Student: The target is the DNA-binding HxlR family transcriptional regulator from Methanococcus maripaludis.

Target sequence: MILKLINKKHVKEILYLLNSADELYFAEICKNIPEAHNGSINRTLQELYDFKMVSKREEGTTKLSKTFYSISILGMESLKFYELEEKLEEKYCTNGPII

Starting nanobody, numbered sequentially along its chain: EVQLQASGGGLVQAGGSLRLSCAASGRAGSSFNVAWFRQAPGKEREFVTAINRRDGSTSYTDSVKGRFTISRDNAKNTVYLEMNSLKPEDTAVYYCATIINYGGSFSPATVRATYWGQGTQVTVSS

Here is the predicted structure of the unmutated complex.
């Protein structure tokens, strides 16, 4: 279920990161999300791949392969949920001064 | 590591033109969107413009709209800034940087620079 997945830890940051680049390998993704544990990023990328929100390709040998990640069309369209959330909160959840 | 080199700065008379280049090298530098920023003496670094490498859409800060044009040469991994009708207020060190955008369109509120290149000085005299 899309809403459950995109609300998981680090998913928003990963999707915006991948939307800001052509493709990135795992170490590049980790460097740009400094508060996240590498193991957590790896598991989250696998979930996004299984849900088809990211694509991956492997390069190199079985011992020294690099996996490159890119955002899919579903991933890019899913960013619209975050944009709508921001718009709704800005429009309806912002209060003026009470004094 | 990301390597960015901004060039093309110089001294120019008000009303003149300059073209800046930002050449990106290294794996991450060639993968990310690149934007132009500038820093005038005594001021904070400010966003100037960006171009989306996926769809070619552009964004400009208000003070440069209609005067500056960003473009990208995909073959050379180079982003250009054509600056026309230059004003003394445009005097600054110009930087290019890789960016992450946390929104739909690029804007000062949604763009965050991640890796900075060396700057190039632009000086506009009266």
């Amino acid at each position: 279920m899309i809403l459950k997945l995109i609300n998981k830890k680090h998913v928003k940051e990963i999707l915006y990161l991948l939307n800001s680049a052509d493709e990135l390998y795992f170490a590049e993704i980790c460097k740009n999300i400094p508060e996240a544990h590498n193991g957590s990023i790896n598991r989250t990328l696998q979930e996004l791949y299984d849900f088809k929100m990211v694509s991956k390709r492997e390069e190199g040998t079985t011992k020294l392969s690099k996996t490159f990640y890119s955002i899919s069309i579903l991933g890019m369209e899913s960013l619209k949920f975050y944009e709508l959330e921001e718009k709704l909160e800005e429009k309806y959840c912002t209060n003026g001064p009470i004094i | 590591e990301v390597q960015l080199q901004a060039s093309g700065g110089g001294l120019v008379q008000a009303g003149g033109s300059l073209r800046l280049s930002c050449a990106a090298s290294g794996r991450a530098g060639s993968s990310f969107n690149v934007a132009w920023f500038r820093q005038a003496p005594g001021k904070e670094r400010e966003f100037v413009t960006a171009i989306n490498r996926r769809d070619g859409s552009t964004s400009y800060t208000d003070s440069v709209k209609g005067r500056f044009t960003i473009s990208r040469d995909n073959a050379k991994n180079t982003v250009y800034l054509e600056m026309n009708s230059l004003k003394p207020e445009d005097t600054a060190v110009y930087y290019c940087a890789t960016i992450i955008n946390y929104g739909g369109s690029f804007s000062p509120a949604t763009v965050r620079a991640t890796y900075w290149g060396q700057g190039t000085q632009v000086t506009v005299s009266s």

Tutor: All structures and binding effects here are computed predictions, not laboratory measurements.

Student: If the binder carried R27K and I99L, would it bind more strongly?

Tutor: No, predicted binding weakens sharply. Binder R27, in CDR1, forms a salt bridge with target E28, hydrogen-bonds to the E23 backbone and rests against Y25 and F68. Binder I99 only grazes target S20. Lysine may lack arginine's reach, but the variant has no reliable pose, and neither substitution can be blamed alone.

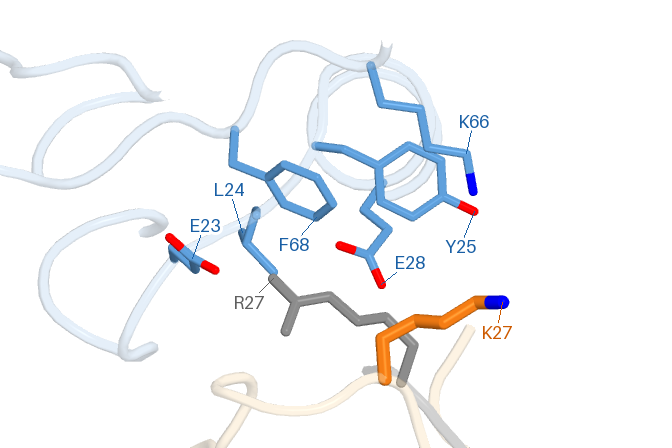
R27K near target E23, Y25, E28 and F68, with the old side chain gray, the new one orange and target residues blue. The close-ups each come from a single predicted structure, whose polar contacts are dashed; some don't hold up in repeat predictions, and the text doesn't count them.

Student: Can Y102F out-bind the starting design?

Tutor: Yes, it is predicted to, and it becomes the current lead. In CDR3, tyrosine lies against target Y16, whereas phenylalanine meets E13, L17 and N32. Losing the hydroxyl may let the ring settle into a less polar spot. Binder Y115 also gains a hydrogen bond to target E28.

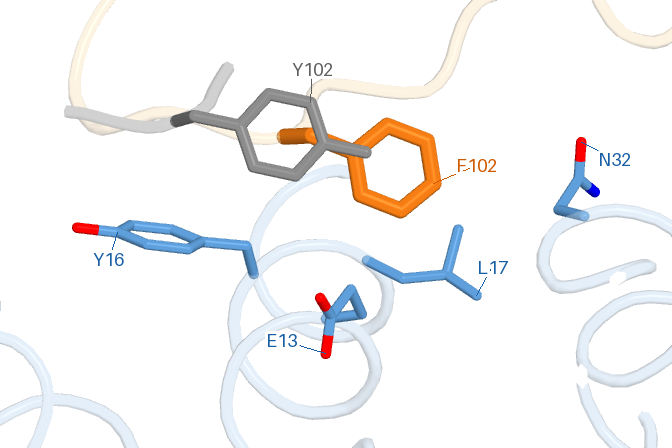
Y102F beside target E13, Y16, L17 and N32.

Student: Is R53V with F102Q and Y115F predicted to improve on the current lead?

Tutor: No, it is a large step backward. The binder gives up R53's salt bridge to target D22, the ring at 102 and the Y115 hydroxyl that bonds to target E28. No dependable pose emerges to show which loss matters most.

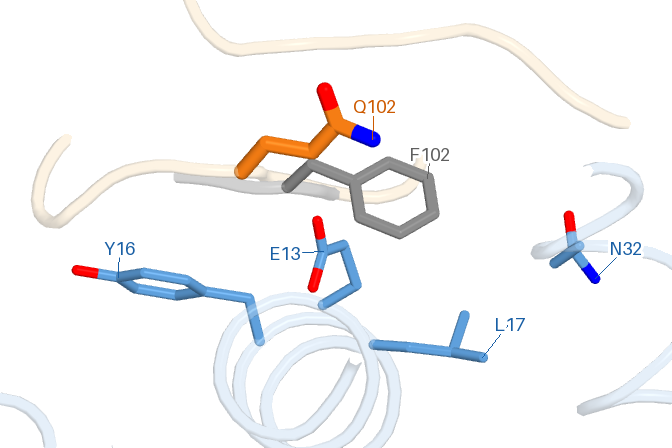
F102Q beside target E13, Y16, L17 and N32.

Student: Does R53H improve affinity?

Tutor: No, predicted affinity drops. This CDR2 histidine hydrogen-bonds to target D22 and the N19 backbone, but the salt bridge is gone, and binder F102 loses target L17 and N32. The mostly neutral ring's new contacts apparently fail to compensate.

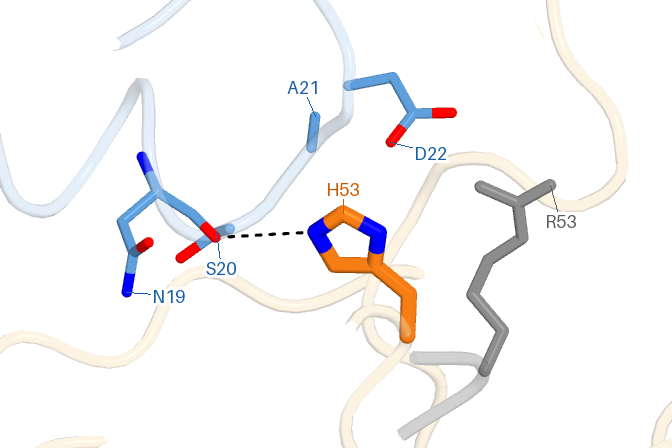
R53H near target N19, S20, A21 and D22.

Student: Which way does binding move with I100W, G104Q and T114M?

Tutor: Upward in the prediction, so all three join the current lead. The pose shifts, and binder W100 covers target E13, Y16 and L17, where isoleucine met L17 and N32. Binder Q104 rests on target E83, and M114 on target L17, L24 and N32, where their predecessors made only glancing contact. The larger side chains plausibly cover this helical surface better.

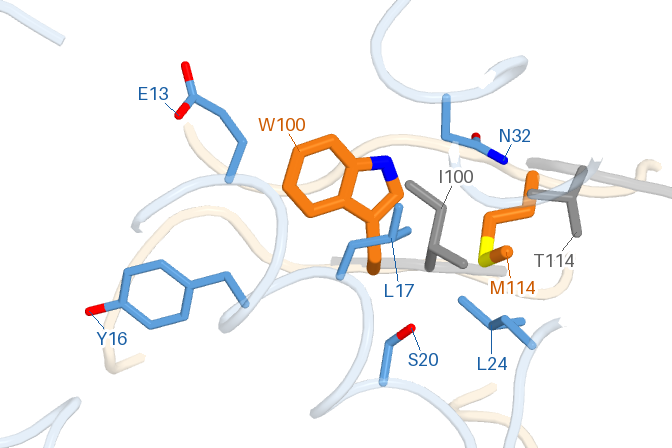
I100W and T114M among target E13, Y16, L17, L24 and N32.

Student: Does binding get worse or better with R53K and G103M?

Tutor: Most likely worse, by the prediction. Lysine keeps the salt bridge to target D22 but loses the hydrogen bonds that arginine's branched tip now offers the backbone of N19, S20 and A21. Binder M103 merely brushes target E86. The lost bonds may be the cost, though the two effects aren't separated.

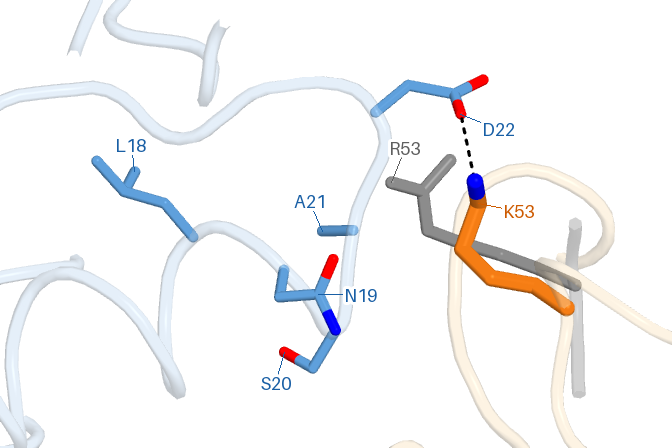
R53K near target N19, S20, A21 and D22.

Student: Would R27M, F102I and G103Y strengthen binding?

Tutor: No, it is expected to weaken greatly. Binder M27 touches only target E23, giving up the E28 salt bridge and the contacts with Y25 and F68. Binder I102 loses target K12, and Y103 hardly reaches target E86. Removing the charge at 27 is one plausible cause.

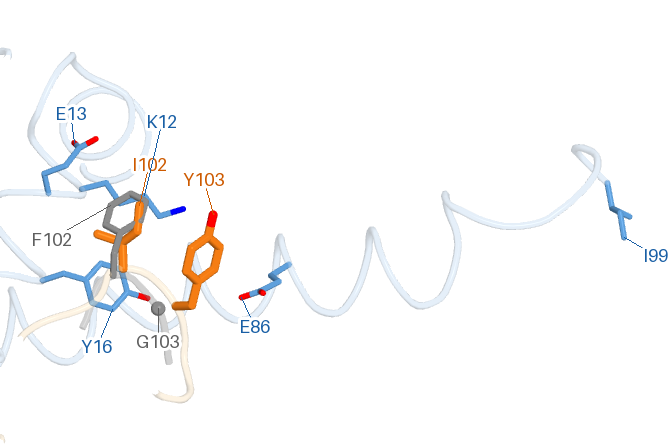
F102I and G103Y near target K12, E13, Y16 and E86.

Student: Can S31N, N33I and F102L together out-bind the current lead?

Tutor: No, the prediction falls far short. Binder S31 and N33 pair backbone to backbone with target D22 and S20, and their replacements lose both bonds. The pose shifts, binder L102 meets target E13 and L17, and binder R27 loses its salt bridge. CDR1 seems to slip out of alignment with the target.

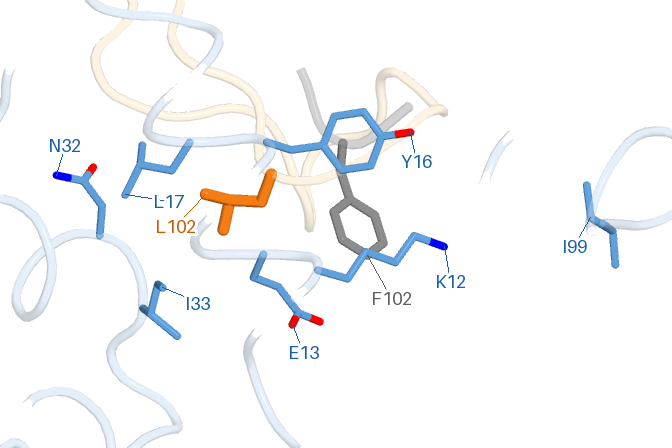
F102L among target K12, E13, Y16 and L17.

Student: Is R53P predicted to be an improvement?

Tutor: No, a step backward. Proline makes no lasting target contact, so arginine's salt bridge and hydrogen bonds vanish. Binder S31 also loses its backbone pairing with target D22. Proline's rigidity might disturb the neighboring loops too.

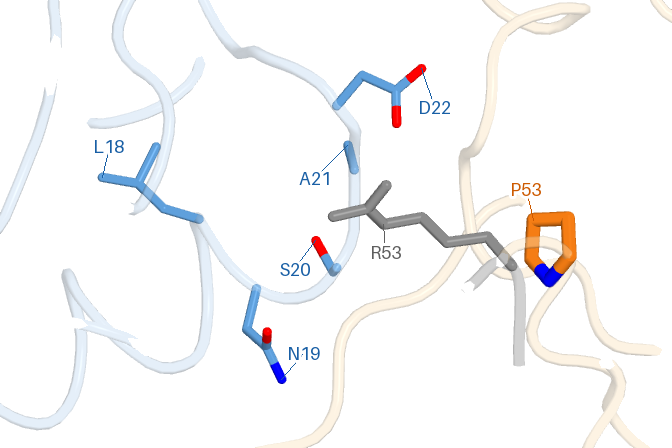
R53P near target N19, S20, A21 and D22.

Student: Do N33T, F102Y and Q104G improve affinity?

Tutor: No, predicted affinity is about steady, and the current lead stays. Binder T33 preserves the backbone pairing with target S20, Y102 still meets target K12 and E13, and G104 trades contact with target E83 for a backbone hydrogen bond to E86. Binder R54 gains bonds to the target backbone as R53 loses its own, which may balance out.

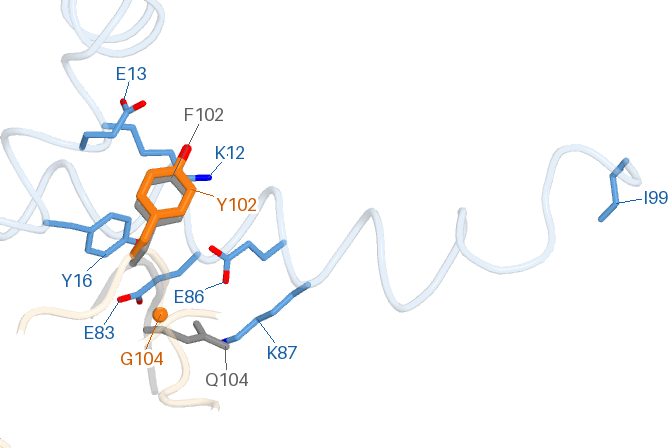
F102Y and Q104G near target K12, E13, Y16, E83 and E86.

Student: In which direction do R53I, N101D and F102L move binding?

Tutor: Neither, as computed, so they aren't kept. Binder I53 lies against target S20 and A21 without a salt bridge, D101 grazes target Y16 as asparagine did, and L102 keeps phenylalanine's partners. Arginine at 53 is therefore replaceable in this combination, perhaps because the packing survives and binder R54 gains a bond to the target L18 backbone.

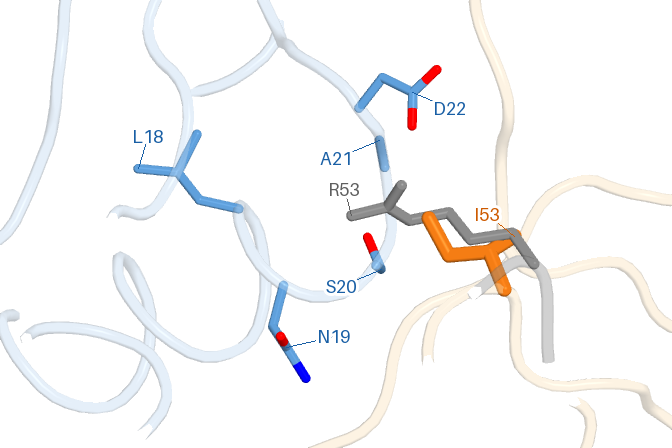
R53I near target S20, A21 and D22.

Student: Is binding worse or better with F32N and R53E?

Tutor: Worse, the prediction suggests. Binder F32 sits against target A21 and L24, while asparagine gives up L24 and pairs with the S20 backbone. Binder E53 has no stable contact, possibly because target D22 repels it. Either change could be responsible.

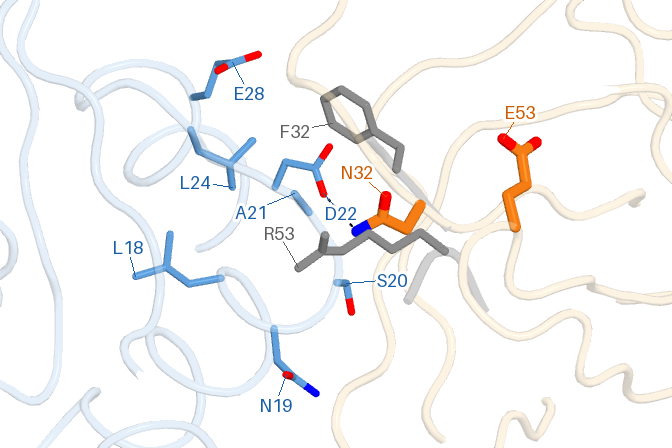
F32N and R53E near target S20, A21, D22 and L24.

Student: With R54I and F102L, would binding get stronger?

Tutor: No, modelled binding stays about the same, and the current lead stands. Binder R54 only skims target N19, I71 and M76, so little is lost when isoleucine makes no lasting contact. Binder L102 still meets target K12, E13 and Y16, suggesting that this spot doesn't require an aromatic ring.

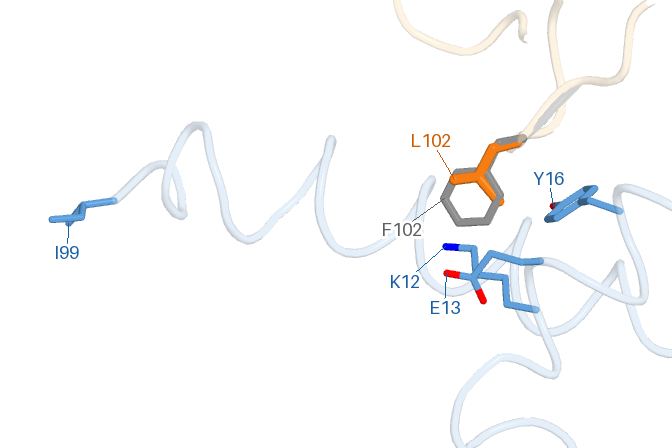
F102L beside target K12, E13 and Y16.

Student: Can N101E out-bind the current lead?

Tutor: No, it is predicted to fall short. Both side chains scarcely touch target Y16, and binder Q104 simply switches from resting on target E83 to hydrogen-bonding with it. The contacts don't explain this loss.

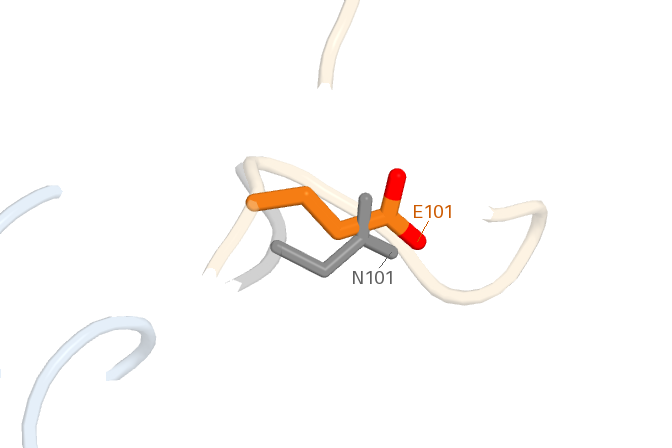
N101E, with no target residue close enough to be drawn.

Student: Is W100I predicted to improve on the current lead?

Tutor: No, it is a step backward. Isoleucine touches target L17, S20 and N32 but leaves E13 and Y16. Binder F102 also loses target K12, and M114 loses target L17. This round isolates tryptophan's value, which probably lies in spanning the helix and positioning its neighbors.

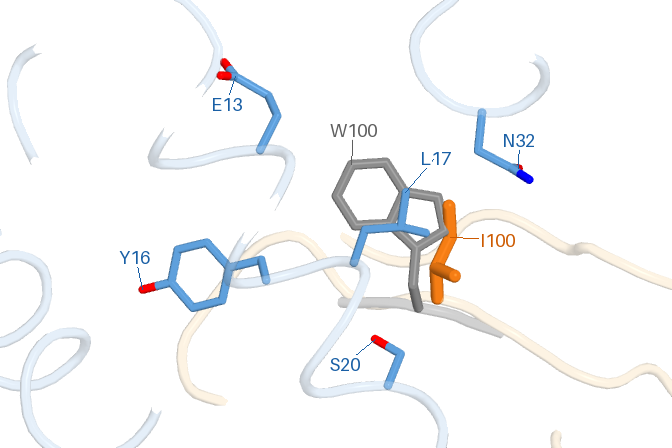
W100I among target E13, Y16, L17, S20 and N32.

Student: Does pairing R53H with W100I improve affinity?

Tutor: No, computed affinity drops. Binder I100 again gives up target E13 and Y16. Histidine replaces the salt bridge to target D22 with a hydrogen bond and loses arginine's bonds to the backbone. Each substitution has also fared worse alone.

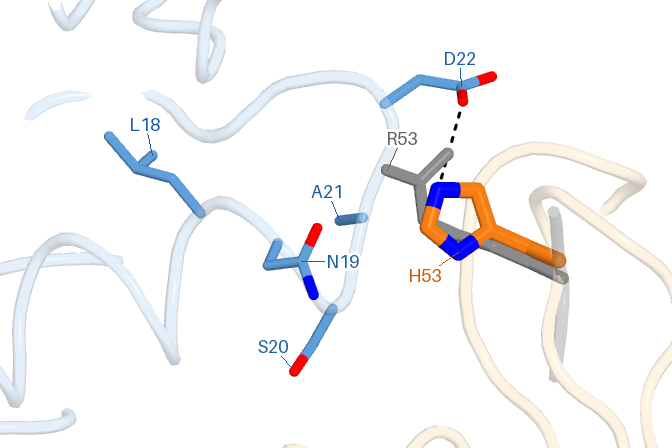
R53H beside target S20, A21 and D22.

Student: Which way does binding go with G29L and N101I?

Tutor: Upward: predicted binding improves, and both enter the current lead. Binder I101 hydrogen-bonds through its backbone to target S20, where asparagine only brushed Y16. Binder position 29 has no stable contact before or after, and R27 and F32 lose some packing. A more favorable loop shape is possible, but neither substitution can take sole credit.

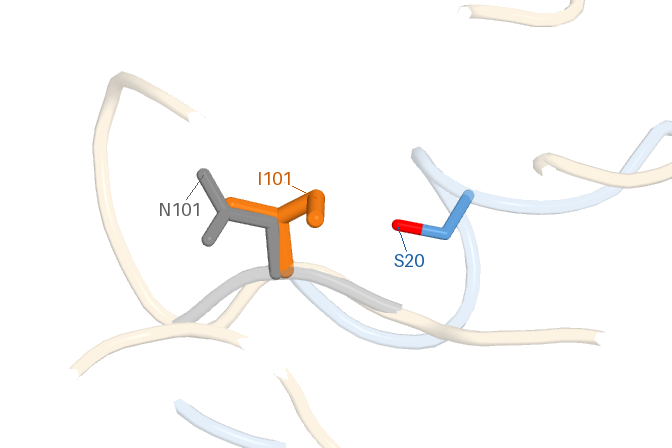
N101I beside target S20.

Student: Does binding get worse or better with S31G, N33G and R54K?

Tutor: Most likely worse, as modelled. Binder G31 keeps its backbone pairing with target D22 but loses serine's hydrogen bond, and G33 loses the bond to target S20. Binder K54 bonds to target N19 but no longer to its backbone. Fewer polar contacts and a floppier CDR1 could both contribute.

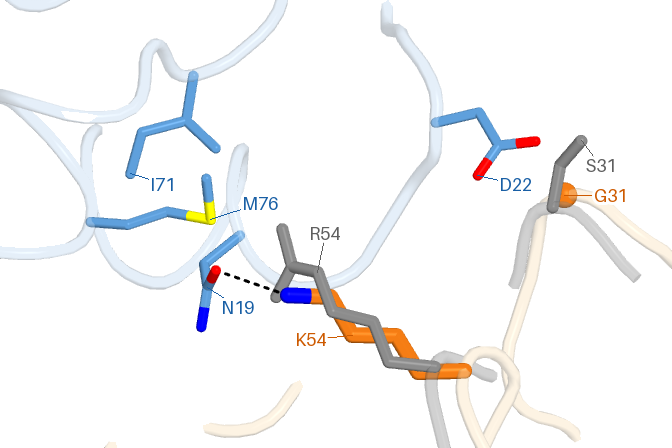
S31G and R54K near target N19, D22, I71 and M76.

Student: Which design comes out best overall?

Tutor: The one carrying G29L, I100W, N101I, Y102F, G104Q and T114M. It is predicted to bind far better than the starting design, and its interface is modelled with confidence.

Final sequence: EVQLQASGGGLVQAGGSLRLSCAASGRALSSFNVAWFRQAPGKEREFVTAINRRDGSTSYTDSVKGRFTISRDNAKNTVYLEMNSLKPEDTAVYYCATIWIFGQSFSPATVRAMYWGQGTQVTVSS

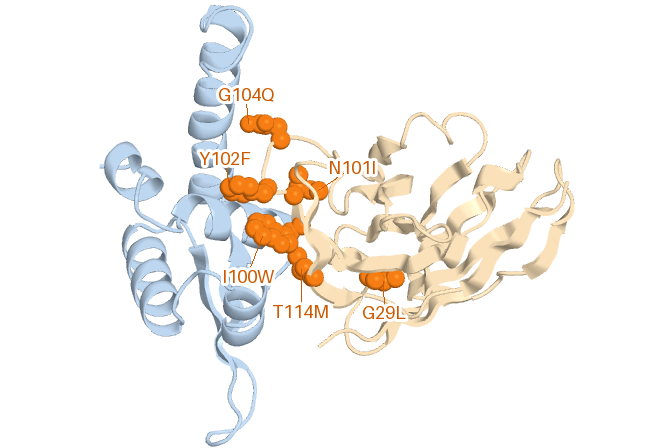
The whole final complex, with the target pale blue, the binder pale orange and side chains that differ from the start as orange spheres.

Student: What does this target want from a binder?

Tutor: The predictions favor bulky, largely nonpolar CDR3 side chains against the target helix bearing K12, E13, Y16 and L17. Binder W100 and F102 each have support from a single substitution, although leucine or tyrosine at 102 ties in some combinations. Binder M114, lying on target L24 and N32, is supported only as part of a group, as are L29, I101 and Q104.

Around target N19 to E28, they favor polar partners. Binder R27 and Y115 engage target E28, while binder S31 and N33 hydrogen-bond to target D22 and S20. Arginine at binder 53 reaches both D22 and the nearby target backbone, and the only variant to tie without it has isoleucine there, alongside other changes.

They argue against histidine or proline at binder 53, isoleucine at 100 and glutamate at 101. Replacing binder R27, S31 or F32 also looks risky: every variant that does so fares worse, though always with other substitutions present.